# Design review: a minibinder against a Terrabacteria NH2-acetyltransferase

The binder covers a patch of strands, neighboring loops and one helix on an NH2-acetyltransferase from the Terrabacteria group. This surface mixes small nonpolar side chains and prolines with polar and charged residues, several of them acidic.

Target sequence: MTQDAQVINNEAKNRYEIRLNGQVVGRADYQLEGDTLIFTHTEVEEGHEGQGLGSELVGVALDDARTQGLQVVPACPFVAAFIREHPEYADLVPQEGEGGF

Starting binder, 81 residues: RKSKARARNEAYAYYSEEEIEEYMQAVRSLLLRVERNPRYSDERKERIYDIVRRAIVENLKSPEQVEAFEAMVEAIRRRNQ

Here is the predicted structure of the unmutated complex.
């Protein structure tokens, strides 16, 4: 509420955007394949790093994917690392059949 | 031929060796999950692999990592011939 950052899904450009005062300062690009949301690139504008904007962007995007019942493929290094650090999102990644132990 | 690798936007033009290694381990785990998941048709698996391959090119710009990805795909798909 006191934070000026907004995260929106720009479906026309296939990307989530994080905006400060209406200005896009980061994005998470994706391709939607059926019920699978594939994150392909994540970028935060230089000068805005270190403020948690990338983590807020990706966290909101993953929460939105869960609400939509989508599976998530973290095909970019930032989202892959984010999920590793926030295992509450690991269930969004496609599950394998059991391969043994 | 190197041209414009001025992808300066860009702030993420490079990742540390550790970040690349962790990402490629996540990719290997992902490929196993996709290949073994009976929910995905062969056609969907191929589209996912193609999208991931292009993402590796875009984010890492490394022929070695693209070759590693292709070897992972081949190894995973050949496990039970």
């Amino acid at each position: 509420m006191t934070q000026d950052a907004q995260v929106i899904n720009n479906e026309a450009k296939n990307r989530y955007e994080i905006r400060l005062n209406g200005q896009v300062v980061g994005r998470a690009d994706y391709q939607l394949e059926g019920d699978t949301l594939i994150f392909t690139h994540t970028e935060v504008e230089e000068g805005h790093e270190g403020q948690g904007l990338g983590s807020e962007l990706v966290g909101v995007a993953l929460d939105d994917a869960r609400t939509q019942g989508l599976q998530v493929v973290p095909a970019c290094p930032f989202v892959a690392a984010f999920i590793r650090e926030h295992p509450e999102y690991a269930d969004l990644v496609p599950q394998e059949g059991e391969g043994g132990f | 031929r190197k041209s414009k690798a001025r992808a300066r936007n860009e702030a993420y033009a490079y990742y540390s060796e550790e970040e690349i290694e962790e990402y490629m381990q996540a990719v290997r785990s992902l490929l196993l999950r996709v290949e073994r998941n009976p929910r995905y048709s062969d056609e969907r698996k191929e589209r996912i692999y193609d999208i991931v391959r292009r993402a590796i090119v875009e984010n890492l710009k490394s022929p070695e990592q693209v070759e590693a990805f292709e070897a992972m795909v081949e190894a995973i798909r050949r496990r039970n011939q």

All structures and effects come from comparing computed models of the complex, and none is measured. Each round mutates the parent, meaning the best design so far, and mutations always refer to binder residues.

## 1. N9→H/Y40→M

Binder N9 rests against target E43, while Y40, in a loop, hydrogen-bonds to target T36 and Q71 and touches P94. The variant is predicted to lose affinity. Neither new residue holds a steady contact, and the binder shifts. Losing the tyrosine hydroxyl is a plausible cause, though N9→H may contribute.

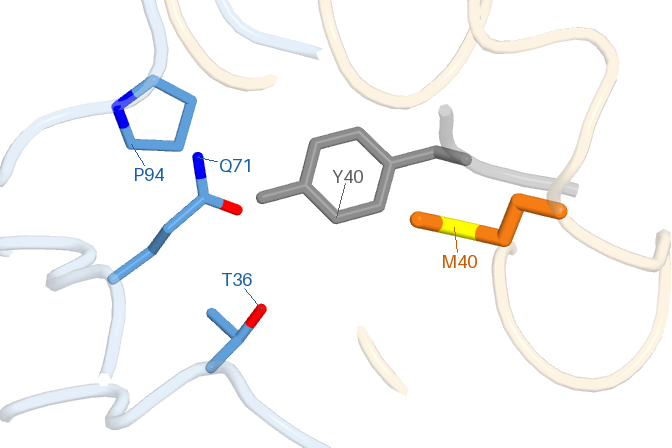
Y40→M near target T36, Q71 and P94, with the old side chain gray, the new one orange and target residues blue. The close-ups each come from a single predicted structure, whose polar contacts are dashed; the text follows the consensus of the predictions, so the two can differ.

## 2. R39→M/L60→H

The binder's loop residue R39 forms a salt bridge with target D35, and L60 in helix 3 grazes target P77. The predicted effect on binding is strongly detrimental. Both positions disengage and the pose changes. Methionine cannot pair with aspartate, which may leave the loop less firmly anchored.

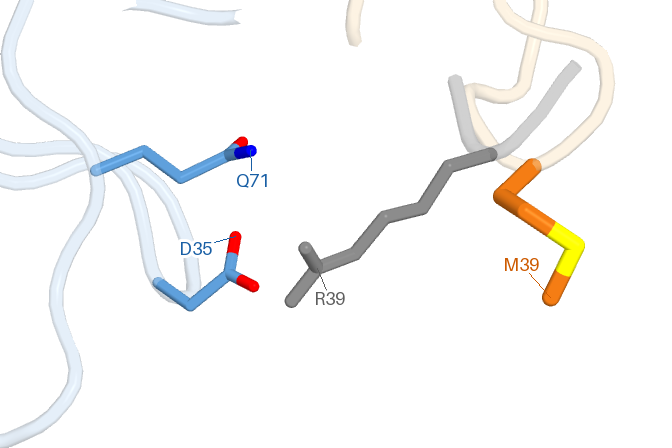
R39→M beside target D35 and Q71.

## 3. Y15→E/V34→L/R36→L

Binder Y15 lies on target P77. In helix 2, V34 brushes target P94 and R36 pairs with target E96. This binder is expected to bind more weakly than the parent. L34 settles against P94 and L36 still touches E96, but the salt bridge is gone and E15 leaves P77. Those losses probably outweigh the added packing.

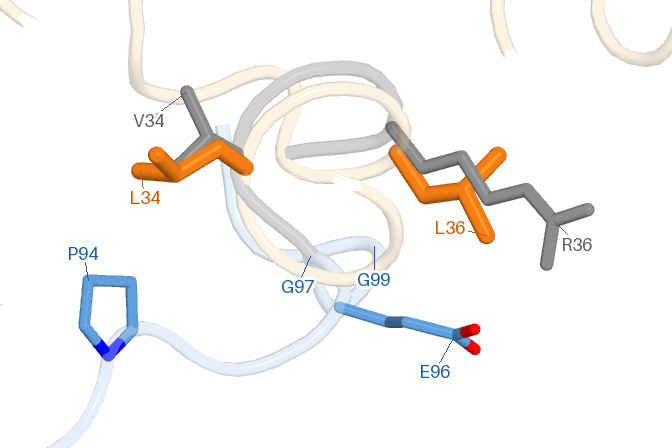
R36→L and V34→L with target P94, E96 and G97.

## 4. Y23→M/N37→Y/R54→H

Y23, in binder helix 2, covers target A75, C76 and P77 and hydrogen-bonds to the A75 backbone. Binder N37 bonds to the backbone of target Q95, and R54 skims target Q31. The variant is predicted to lose much of its affinity.

In a shifted pose, Y37 finds target Q71, P94 and Q95, H54 has no steady partner, and M23 hardly reaches P77. Removing both the ring and hydroxyl of Y23 is a likely cost.

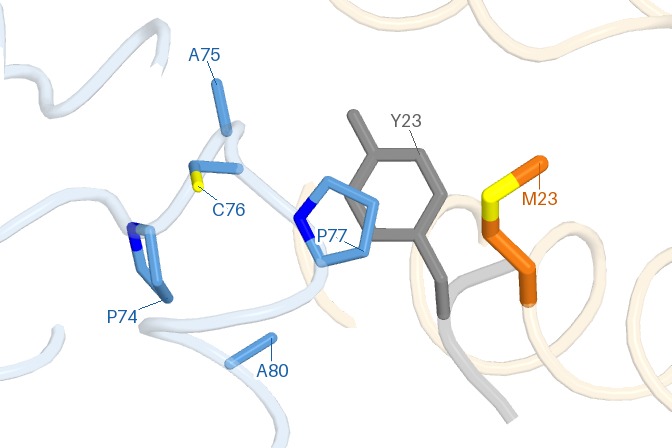
Y23→M facing target A75, C76 and P77.

## 5. A11→V/L30→Q/N59→L

Binder A11 has no steady contact, and L30 sits on target V73. N59, in helix 3, hydrogen-bonds to target H41 and the T40 backbone while touching P77. The computed effect is highly unfavorable. V11 stays free, Q30 moves to target P74, and L59 keeps only the P77 contact. Leucine is close to asparagine in size, but its side chain cannot hydrogen-bond, which may explain part of the drop.

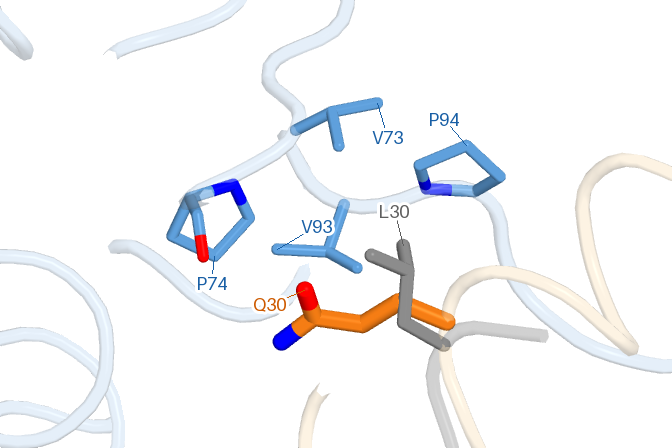
L30→Q among target V73, P74, V93 and P94.

## 6. L30→T/E58→Y

L30, in binder helix 2, contacts target V73. E58, in helix 3, lies against target H41, close to the negative charge of D29. This binder is predicted to bind more strongly and becomes the parent.

T30 nestles among target V73, P74 and V93, and Y58 keeps the H41 contact without the charge. Binder R44 also switches its salt bridge from target D35 to E33. A better fit for the compact threonine, relief of repulsion, or both could account for the gain.

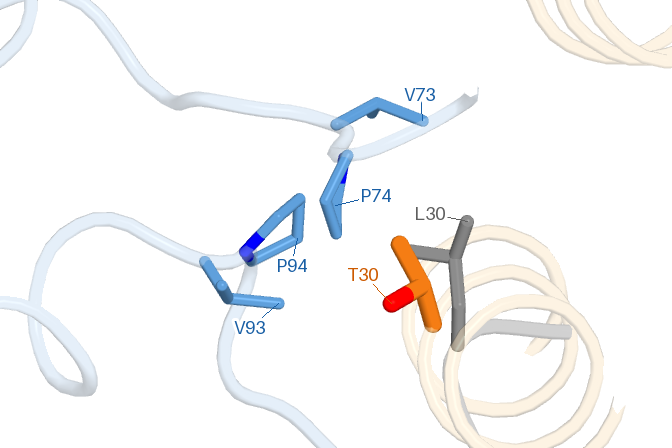
L30→T among target V73, P74, V93 and P94.

## 7. A26→I/E67→R

A26, in binder helix 2, lightly touches target A80, while E67 in helix 4 has no steady contact. The variant keeps its predicted affinity, and the parent stays. I26 meets A80 more fully and R67 remains free, so extra nonpolar contact here appears to add little.

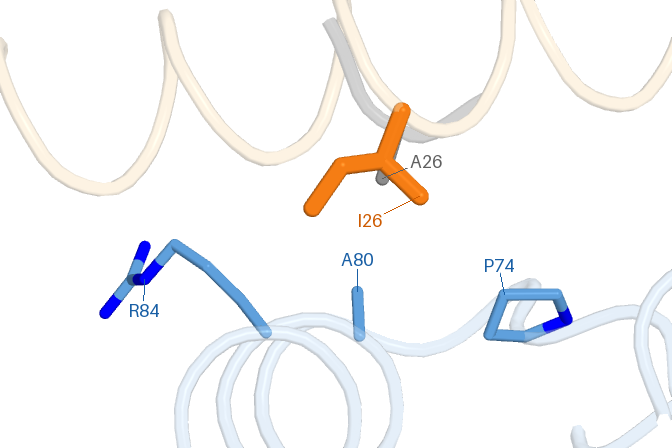
A26→I near target P74, A80 and R84.

## 8. Y23→E/S29→A/Y58→E

Binder Y23 covers target A75 through P77, S29 has no steady partner, and Y58 leans on target H41. The modelled effect is severely detrimental. E23 turns to a salt bridge with target R84, A29 and E58 hold no contact, and binder N59 loses its hydrogen bonds as the pose moves. The new charge pair seems a poor substitute for the aromatic contacts.

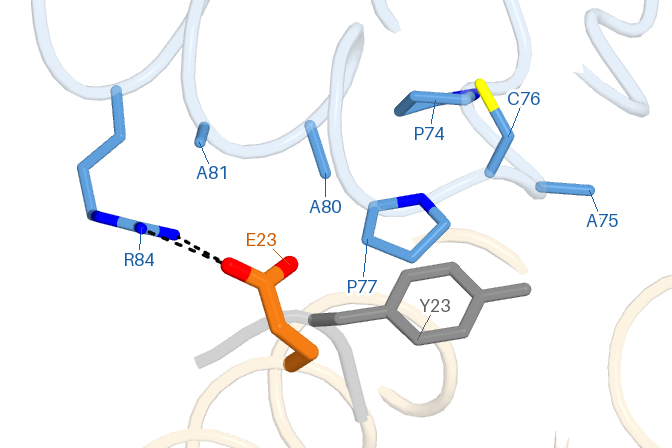
Y23→E with target A75, C76, P77 and R84.

## 9. R36→A/R39→N/N59→I

Binder R36 touches target E96, R39 engages target D35 and Q71, and N59 bonds to target T40 and H41. This binder is expected to bind far more weakly than the parent. The pose shifts, A36 and N39 lose contact, and I59 retains only target P77. Stripping polar anchors from separate parts of the interface probably compounds the damage.

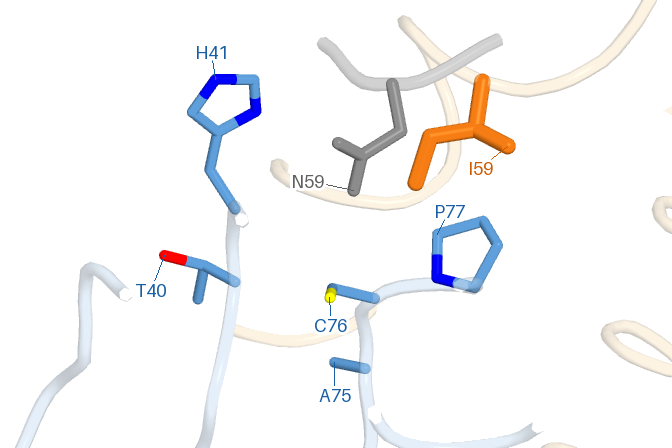
N59→I beside target T40, H41 and P77.

## 10. Y23→L/N37→Y

Binder Y23 and N37 hydrogen-bond to the target backbone at A75 and Q95, respectively. The variant loses affinity in the prediction. L23 covers target A75, C76, P77 and A80 without a hydrogen bond, and Y37 only grazes target D35 and Q71. The binder shifts and its R39 salt bridge breaks. Nonpolar coverage apparently does not make up for the lost polar contacts.

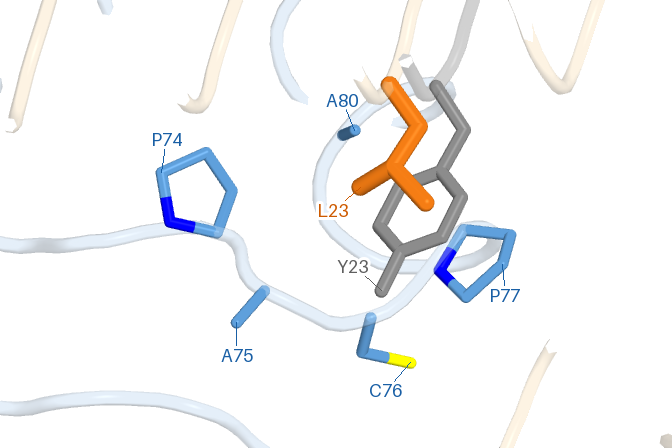
Y23→L facing target A75, C76, P77 and A80.

## 11. Y15→F/R36→P/N59→D

Binder Y15 contacts target P77, R36 contacts target E96, and N59 bonds to target T40 and H41. The predicted effect is strongly detrimental. F15 and D59 both touch P77 in an altered pose, but D59 makes no hydrogen bond and P36 disengages. Aspartate lacks the amide's donor group, and proline may distort helix 2, so either could be responsible.

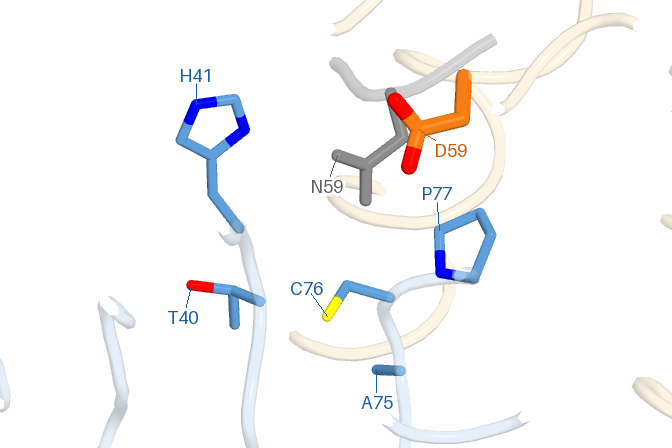
N59→D beside target T40, H41 and P77.

## 12. Y23→W/R33→L/R44→Y

Binder Y23 bonds to the backbone of target A75, R33 rests on target P94, and R44 pairs with target E33. This binder is computed to bind much more weakly than the parent.

W23 bonds to the target's P74 backbone instead, L33 touches target P94 and Q95, and Y44 bonds to target T36 and the E33 backbone. However, the pose shifts and binder T30, V34 and N37 lose contacts. The bulky rings may gain local interactions at the expense of the overall fit.

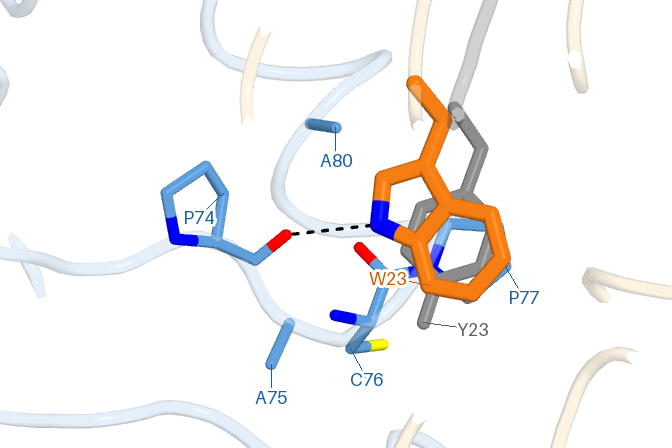
Y23→W with target P74, A75, C76 and P77.

## 13. Y23→Q/R47→K/V52→Y

Binder Y23 and V52 both touch target A75, and R47 in helix 3 forms a salt bridge with target E33. The variant is predicted to suffer a large loss of affinity. Its placement on the target is too uncertain for contacts to explain the result.

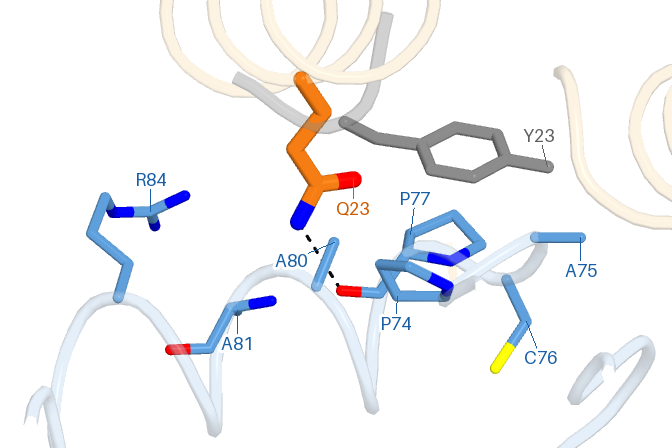
Y23→Q with target A75, C76, P77 and A80.

## 14. Y15→F/L32→M

The binder's loop residue Y15 lies on target P77, and L32 in helix 2 has no steady contact. The computed effect is neutral, and the parent is retained. F15 still meets P77 and M32 stays free. The hydroxyl at position 15 looks dispensable, which points to the other mutations as the trouble in round 11.

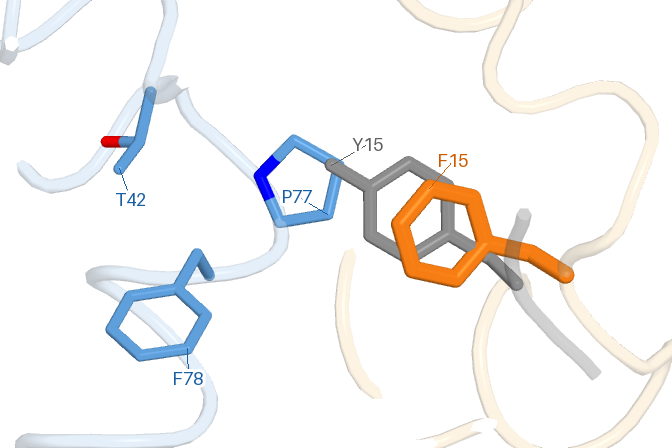
Y15→F near target T42, P77 and F78.

## 15. R33→N/R44→Q/A75→E

R33, in binder helix 2, touches target P94, and R44 in helix 3 pairs with target E33. The binder's own A75, in helix 4, has no steady contact. This binder is predicted to bind more strongly and replaces the parent.

N33 hydrogen-bonds to the backbone of target P94 and lies against P94 and Q95. Q44 only brushes target E33, and E75 stays free. The short amide's backbone bond is a plausible source of the gain, though it is not tested alone, and the R44 salt bridge appears expendable.

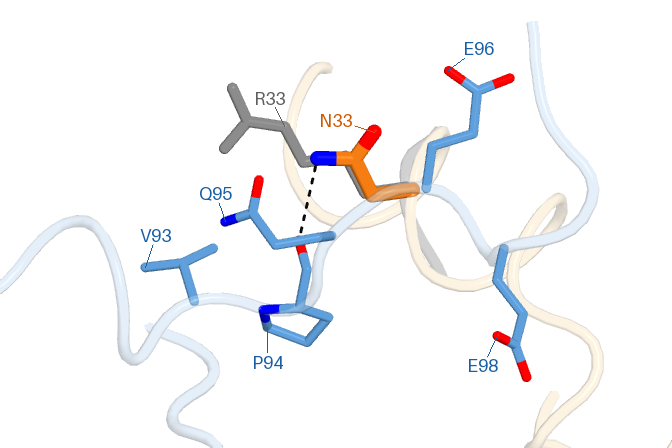
R33→N along target V93, P94, Q95 and E96.

## 16. P38→S/A55→M/N59→D

Binder P38 has no steady partner. In helix 3, A55 fits against target T40 and A75, and N59 bonds to target T40 and H41. The variant's predicted affinity falls sharply.

S38 skims target G97, M55 extends to target C76 and P77, and D59 keeps a bond to H41 but loses the T40 backbone as the binder shifts. The missing amide donor is again a suspect, along with crowding by methionine.

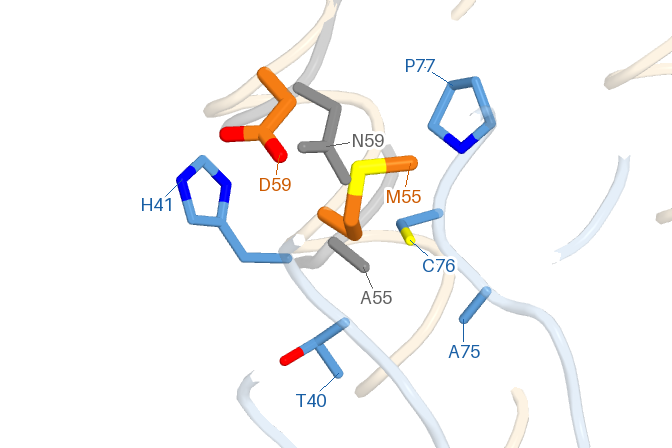
A55→M and N59→D with target T40, H41, A75, C76 and P77.

## 17. K2→P/K4→L/A5→F

In the binder's N-terminal loop, K4 grazes target E43, while K2 and A5 have no steady contact. The predicted effect is neutral, so the parent stands. None of the new side chains engages the target, suggesting that this tail contributes little.

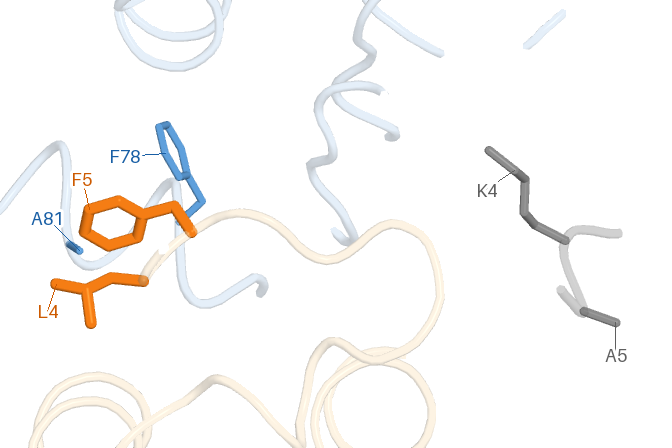
K4→L and A5→F with target F78 and A81, the old binder overlaid on the new pose.

## 18. K4→L/E67→R

Binder K4 lightly touches target E43, and E67 has no steady partner. This binder is expected to bind about as strongly as the parent and is not carried forward. L4 makes the same glancing contact and R67 makes none, consistent with both positions being peripheral.

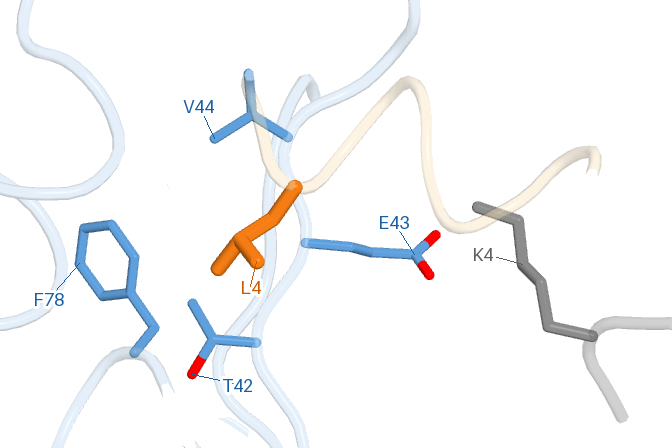
K4→L with target T42, E43, V44 and F78, the old binder overlaid on the new pose.

## The resulting design and what the target favors

The best design is the round 15 parent, which carries L30→T/R33→N/R44→Q/E58→Y/A75→E. It is predicted to bind far better than the starting binder, with a confidently modelled interface.

Final sequence: RKSKARARNEAYAYYSEEEIEEYMQAVRSTLLNVERNPRYSDEQKERIYDIVRRAIVYNLKSPEQVEAFEAMVEEIRRRNQ

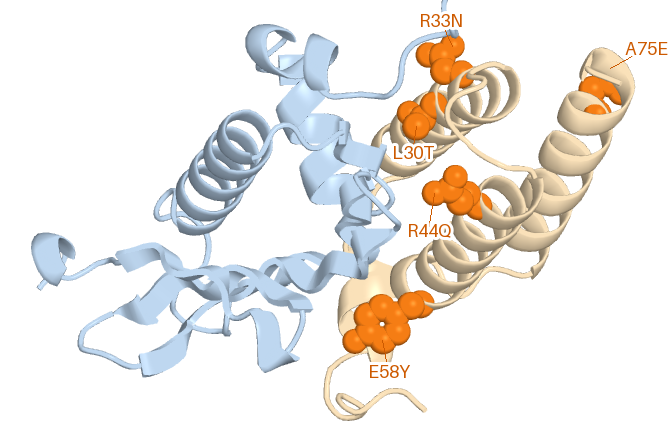
The final complex, with the target pale blue, the binder pale orange and side chains that differ from the start as orange spheres.

The predictions favor side chains that hydrogen-bond to the target's exposed backbone while lying against its prolines. Binder Y23 does this at target A75 and P77, N59 at target T40 and P77, and N33 at target P94. Every variant replacing Y23 or N59 fares worse, although each carries other mutations too.

Around these anchors, the favored binder has a compact threonine at 30 and an uncharged tyrosine at 58 against target H41. Its nonpolar I48, I51, V52 and A55 cover the area around target I38, T40 and A75. Its loop keeps polar links from N37, R39 and Y40 to target Q95, D35 and T36, respectively.

The models tolerate phenylalanine at binder position 15, isoleucine at 26, and the changes tried in the N-terminal tail and helix 4. They argue against an acid at 58, removing the loop's polar anchors, and trading the tyrosine at 23 or the amide at 59 for side chains that offer only bulk or charge.